# Binder mutations against a Nanoarchaeota Toprim domain-containing protein

The target is a Toprim domain-containing protein from Nanoarchaeota.

Target sequence: MYKIISFLHRLREKKDSLIVVEGKRDKEVLREFGFNNVYTIYELRKDESVFLNYREAIILTDNDNKGRILYKYVRNLLESDGIIINDIERKRFFKYFKVREVEDLRKRIDEIKFYINYFENPEKILYF

Starting binder: MSKEERTKELSKQLNRAAYEQAPDEVIKSLIQQLKELLPPEDYAKAVLSSLAKLFDEAEKEQRRRRGRRQ

Predicted structure:
Amino acid sequence: MYKIISFLHRLREKKDSLIVVEGKRDKEVLREFGFNNVYTIYELRKDESVFLNYREAIILTDNDNKGRILYKYVRNLLESDGIIINDIERKRFFKYFKVREVEDLRKRIDEIKFYINYFENPEKILYF
Amino acid sequence: MSKEERTKELSKQLNRAAYEQAPDEVIKSLIQQLKELLPPEDYAKAVLSSLAKLFDEAEKEQRRRRGRRQ
Repeated sequence: MYKIISFLHRLREKKDSLIVVEGKRDKEVLREFGFNNVYTIYELRKDESVFLNYREAIILTDNDNKGRILYKYVRNLLESDGIIINDIERKRFFKYFKVREVEDLRKRIDEIKFYINYFENPEKILYF
Repeated sequence: MSKEERTKELSKQLNRAAYEQAPDEVIKSLIQQLKELLPPEDYAKAVLSSLAKLFDEAEKEQRRRRGRRQ
């Protein structure tokens, strides 16, 4: 659990990073964990100026065949505009939460919120 | 060929590349060609719209499985 909590805190500190997710339910889950720079692919399609304001992006499309195709296209689009793609954080996200889809975190949301409330100590979270 | 016709052709090729799992080099080339025809607000929309059908299917499947039990 400490690896998950410290990972979430590290991601929230990346306020200048765009987080791209596949659907609205994925976005809702991440916003419940306090992420504000989260946009769906649909939102980027409708307001392309959003991604031009960022220098780094983390692409959290689902870890399945279709999600990896979406990842490839979004990555190539964002890289063509000079945006750095942080693949390490994508890999860590799916590894730490042991999920294939961002929305599946909802099943763990109460457990993770419990640990955050019980151990609200940034020093413990920052030490890995 | 007009810009509009070329844009439509490139969008069709991007859509086909997704179904055929084309290598990154092909996708990058197609995106670069769109960027030469369209300003930033338009080429991003074109690239992401070329996948609209794939996005819609994936999003619908997610809603059916997950959104109601939570």

All structures and binding effects here come from computation, not measurement.

## G67Y and Q70N

With G67Y and Q70N in place, the binder is predicted to bind about as well as the starting design. Position 67, late in helix 3, and position 70, in the tail, make no lasting target contact before or after, which probably explains the tolerance. The starting design remains the incumbent, the best design so far.

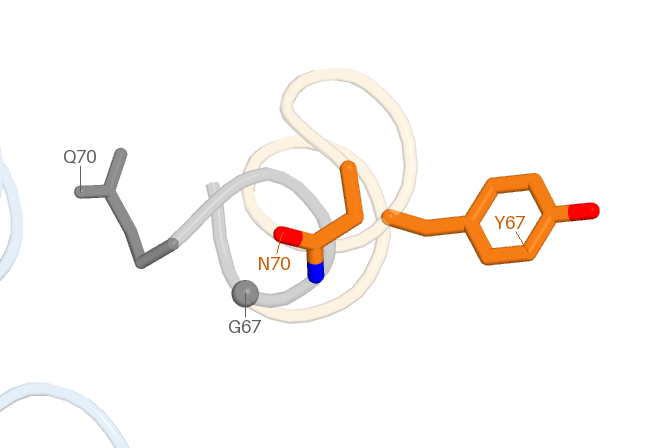
G67Y and Q70N, overlaid on the new pose with old side chains gray and new ones orange; target residues, otherwise blue, are too distant to appear. Dashes in these pictures mark polar contacts in a single prediction; some don't hold up in repeat predictions, and the text doesn't count them.

## E41D and L54R

E41D with L54R is predicted to be strongly affinity-reducing. In helix 3, binder E41 only grazes target E48, while binder L54 rests against target K66. Arginine may introduce repulsion beside that lysine, but the mutant has no reliable pose to confirm this. The incumbent stays.

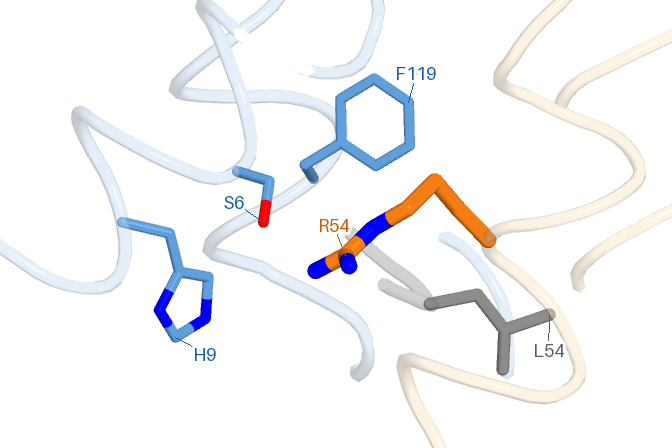
L54R, with the old binder overlaid on the new pose, near target S6, H9 and F119.

## L14R and P40Y

With L14R and P40Y, the binder is expected to rank far below the incumbent. Binder L14, in helix 1, packs against target Y73 and shares a backbone hydrogen bond with it; binder P40, in helix 3, skims target E48 and L52. The mutant cannot be placed confidently. Losing a hydrophobic partner for the target's tyrosine is one possible cause, and neither mutation is kept.

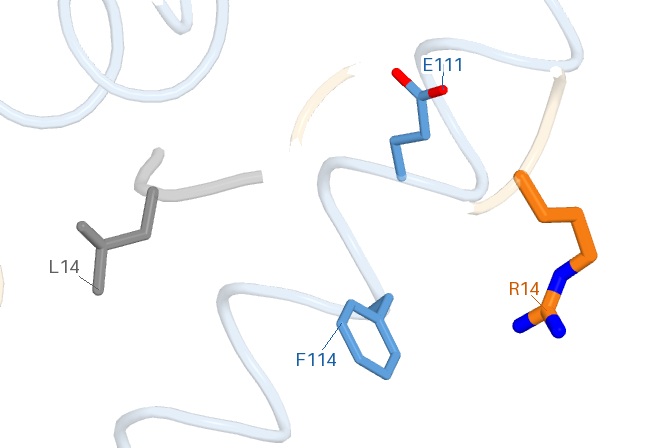
L14R, with the old binder overlaid on the new pose, near target E111 and F114.

## S49G and E59D

Should the binder carry S49G and E59D, its predicted affinity rises. Both shorten side chains in helix 3. Position 49 brushes target R45 before and after, and position 59 gives up a marginal contact with target G23. Elsewhere, binder A44 leaves target L77, and binder E41 approaches the like-charged target E48. These contacts do not explain the gain. The mutant becomes the incumbent.

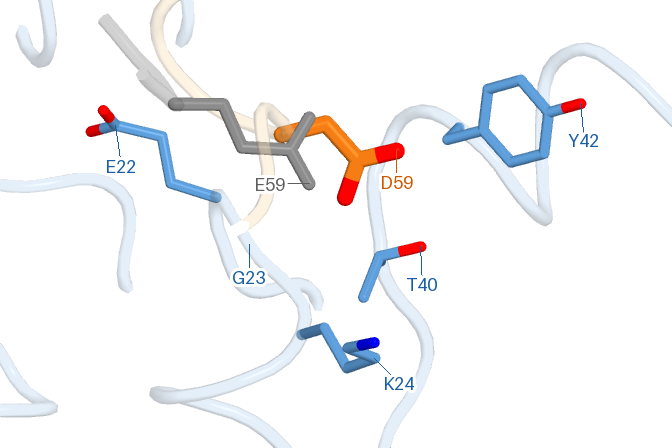
E59D beside target E22, G23, K24, T40 and Y42.

## V47T and L48F

Against the incumbent, V47T with L48F computes as worse. In helix 3, binder T47 keeps valine's contact with target L77 and adds a backbone hydrogen bond to target Y73. Binder F48 retains target L44, R45 and L77 but trades I41 for F51. Binder L14 and A18 lose their backbone hydrogen bonds to target Y73, perhaps because the bulkier ring alters how the helices sit. The pair is dropped.

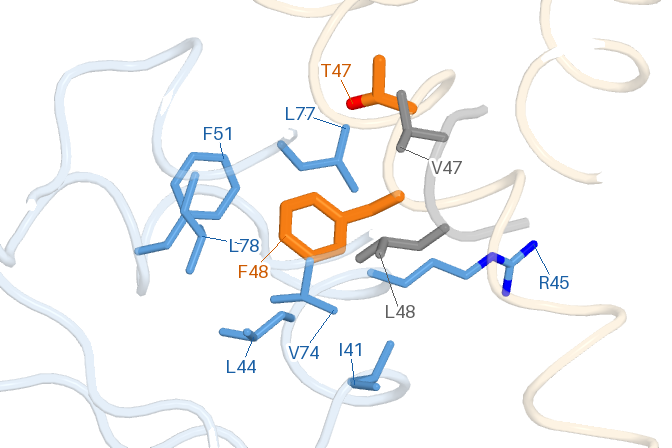
L48F and V47T among target I41, L44, R45, F51 and L77.

## Y19F and L48F

On this prediction, Y19F with L48F would make binding much weaker. Binder Y19, in helix 1, has no stable target contact, whereas binder L48 nestles among target I41, L44, R45 and L77. No dependable pose emerges. A second loss involving L48F suggests that this patch prefers leucine, and the incumbent stands.

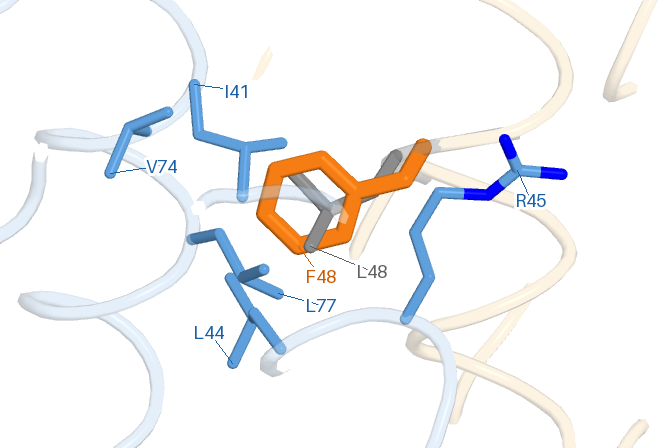
L48F with target I41, L44, R45, V74 and L77.

## L48F and K60R

With L48F and K60R in place, the modelled binder binds far worse. Its placement is uncertain, so the fate of leucine's contacts is unknown. K60R preserves the charge at a helix 3 position with no persistent target contact, so suspicion again falls on L48F, although it is never tested alone. Neither is carried forward.

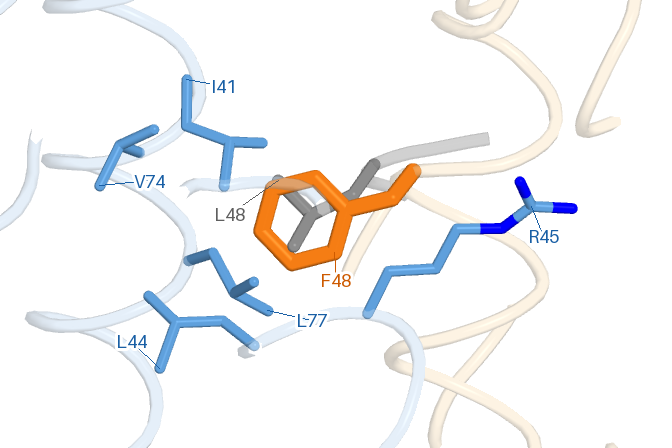
L48F surrounded by target I41, L44, R45, V74 and L77.

## Y19F and V47T

Y19F with V47T is predicted to be affinity-enhancing. Binder F19, lacking tyrosine's hydroxyl, now packs against the hydrophobic target I69. Binder T47 is similar in shape to valine and still meets target L77, while adding a hydrogen bond to target R45 and a backbone one to target Y73.

The pose shifts: binder Q21, D24 and K28 gain packing with target K72, N76 and E79 respectively, while binder L14, A18 and I27 each lose an interaction with target Y73. Either mutation could drive the gain, and both enter the new incumbent.

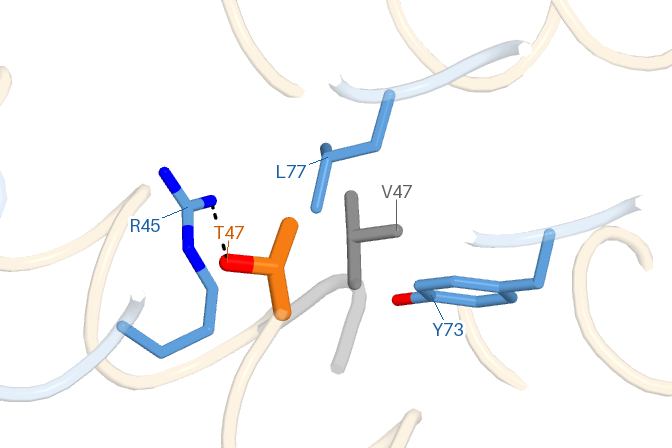
V47T beside target R45, Y73 and L77.

## D24A and A58V

With D24A and A58V, the binder's predicted rank is far below the incumbent's. Binder D24, in helix 2, forms salt bridges with target K72 and R75 and a hydrogen bond with target N76, which alanine's side chain cannot do. In helix 3, valine may crowd the spot where binder A58 meets target K66 and I69. Without a trustworthy pose both explanations are tentative. The pair is discarded.

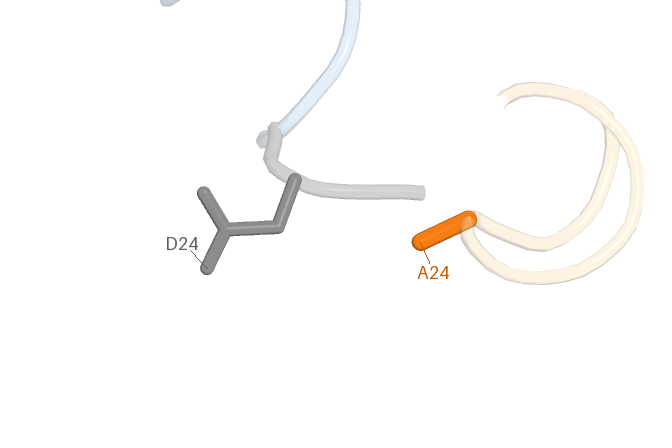
D24A, with the old binder overlaid on the new pose and no target residue near enough to draw.

## F19W and I27Y

Should the binder carry F19W and I27Y, its computed affinity falls sharply. Binder W19 only grazes target I69, where phenylalanine packs. In helix 2, binder Y27 keeps isoleucine's contacts with target K72 and N76 and adds Y73, but target K72 loses its packing with binder Q21 and its salt bridge with binder D24. The larger rings seem to disturb their neighbours, and the incumbent stays.

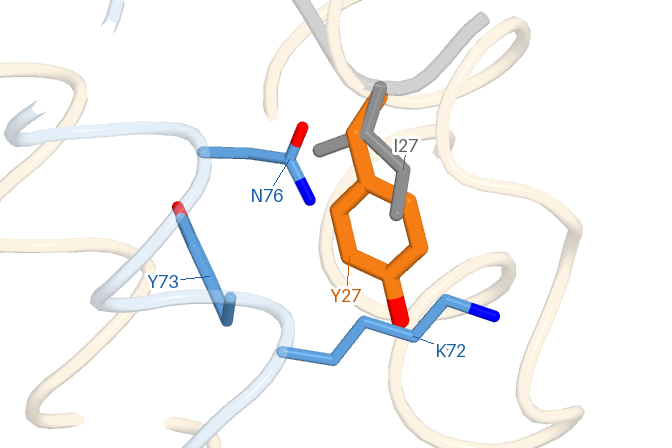
I27Y against target K72, Y73 and N76.

## I27Q and A58W

Against the incumbent, I27Q with A58W computes as far worse. Binder Q27 replaces packing against target K72 and N76 with a hydrogen bond to N76. Binder W58 merely brushes target K66, whereas alanine fits against both K66 and I69. Binder F19 also loses target I69. Poorer packing plausibly outweighs the new bond, and neither mutation is kept.

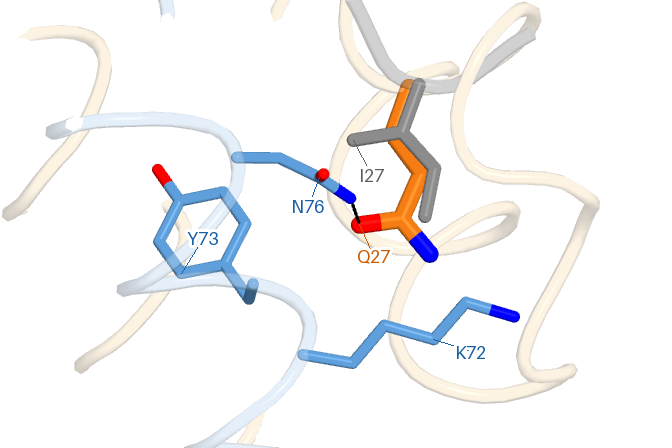
I27Q beside target K72, Y73 and N76.

## D24S and D59E

On this prediction, D24S with D59E would weaken binding greatly. Serine cannot reproduce binder D24's salt bridges to target K72 and R75. Binder D59 by now packs against target K66 and forms a salt bridge with it, which the longer glutamate may fit less well. The mutant has no convincing pose and is dropped, but both losses at position 24 are consistent with a need for negative charge.

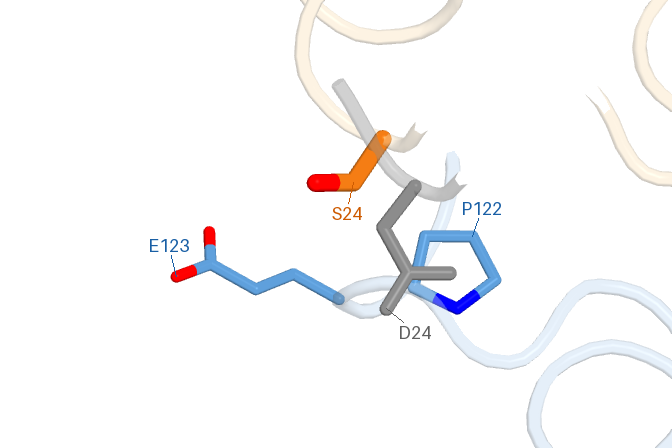
D24S, with the old binder overlaid on the new pose, near target P122 and E123.

## K35G and R65N

With K35G and R65N in place, the binder is expected to bind far worse. Binder K35, in helix 2, hydrogen-bonds to the backbone of target S80 and pairs with the charge of target D81. Binder R65, in helix 3, hydrogen-bonds to target N65. Both replacements probably lack the reach for these contacts, though the new pose is unreliable. The incumbent stands.

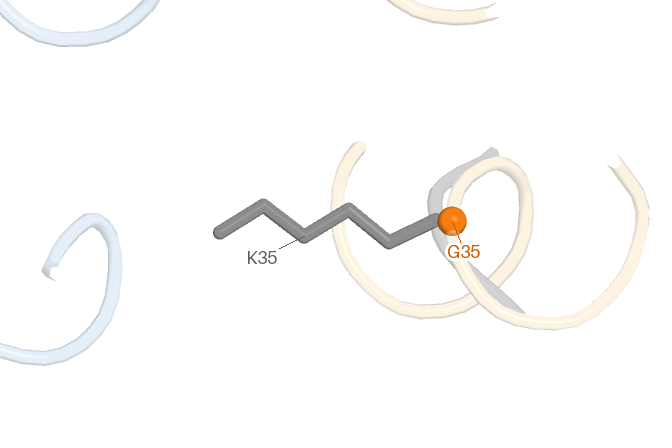
K35G, with the old binder overlaid on the new pose and no target residue within drawing distance.

## Q21E and K35R

Q21E with K35R is predicted to be strongly affinity-reducing. Binder Q21, in the loop after helix 1, lies against target K72, and binder K35 pairs with target D81. Both replacements look compatible by charge, yet no credible pose results, so the contacts leave the loss unexplained. Lysine's shape may matter at position 35. Neither mutation is retained.

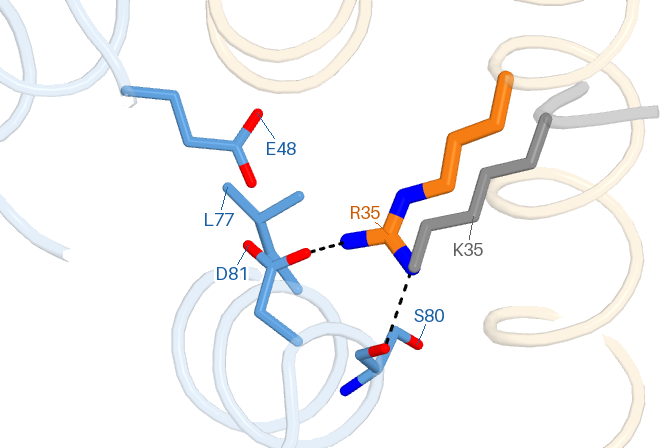
K35R with target E48, L77, S80 and D81.

## L51V and A52W

With L51V and A52W, the modelled binder ranks far below the incumbent. In helix 3, binder L51 contacts target I41 and Y73, and binder A52 contacts target Y42. Valine may fall short of its partners while tryptophan crowds the interface, but the mutant's placement is too uncertain to tell. The incumbent is unchanged.

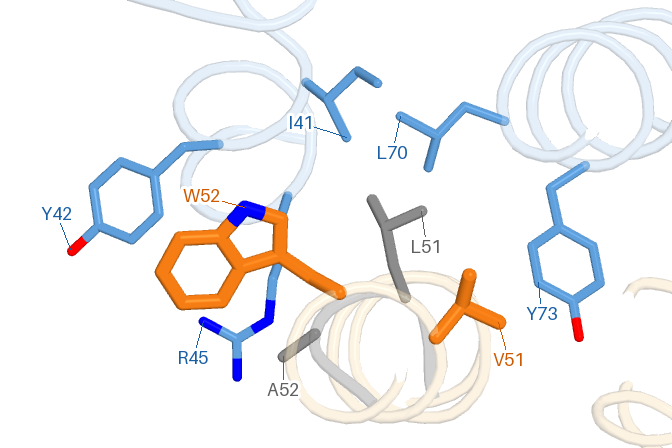
L51V and A52W among target I41, Y42, R45, L70 and Y73.

## N15L and F55E

Should the binder carry N15L and F55E, its predicted affinity rises. Position 15, in helix 1, goes from grazing target Y73 to no lasting contact. In helix 3, binder F55 packs against target E22, I41 and L70; binder E55 keeps the L70 contact and forms a salt bridge with target R45. Binder Q21 and L51 gain contacts, while binder T47 and S50 lose hydrogen bonds to target R45 and Y73 respectively. The new charge pair is a plausible contributor, though N15L may also help. Both are kept.

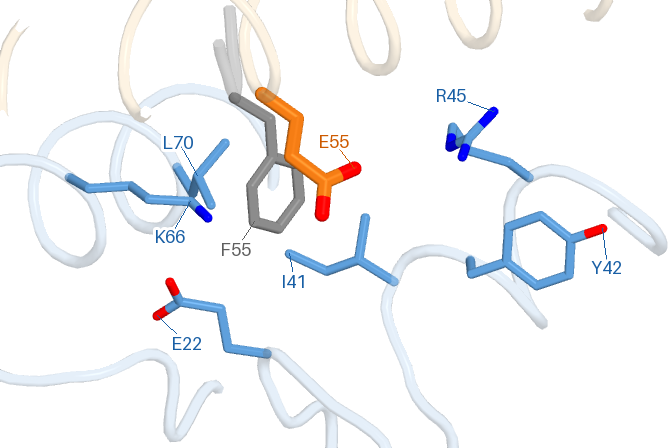
F55E among target E22, I41, R45 and L70.

## The resulting design

The best design carries N15L, Y19F, V47T, S49G, F55E and E59D. It is predicted to bind far better than the start, with a confidently modelled interface.

Final binder: MSKEERTKELSKQLLRAAFEQAPDEVIKSLIQQLKELLPPEDYAKATLGSLAKLEDEADKEQRRRRGRRQ

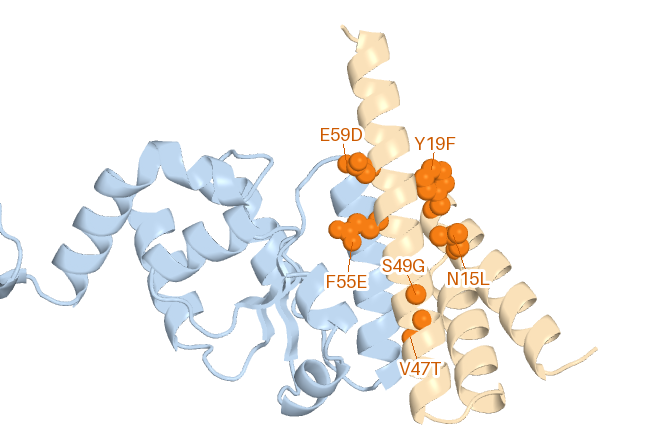
The final complex, with the target pale blue, the binder pale orange and side chains that differ from the start as orange spheres.

## What this target wants

The predictions favor a largely hydrophobic binder face over target I69, L70, Y73, V74 and L77, supplied by binder L14, A18, F19, I31, T47, L51 and L54. Alongside it, they favor medium aliphatic side chains at binder positions 27 and 48, and alanine at 52 and 58.

Around that face, they favor complementary charges: binder D24 with target R75, binder K28 with target E79, binder K35 with target D81, binder E55 with target R45, binder D59 with target K66, and binder R66 with target D64 and E101.

Because the mutations come in pairs, preferences at single positions remain inferences. The predictions argue against phenylalanine at binder position 48, tryptophan at 19, extra bulk at 52 or 58, arginine at 14 or 54, shortening L51, and replacing D24, I27 or K35.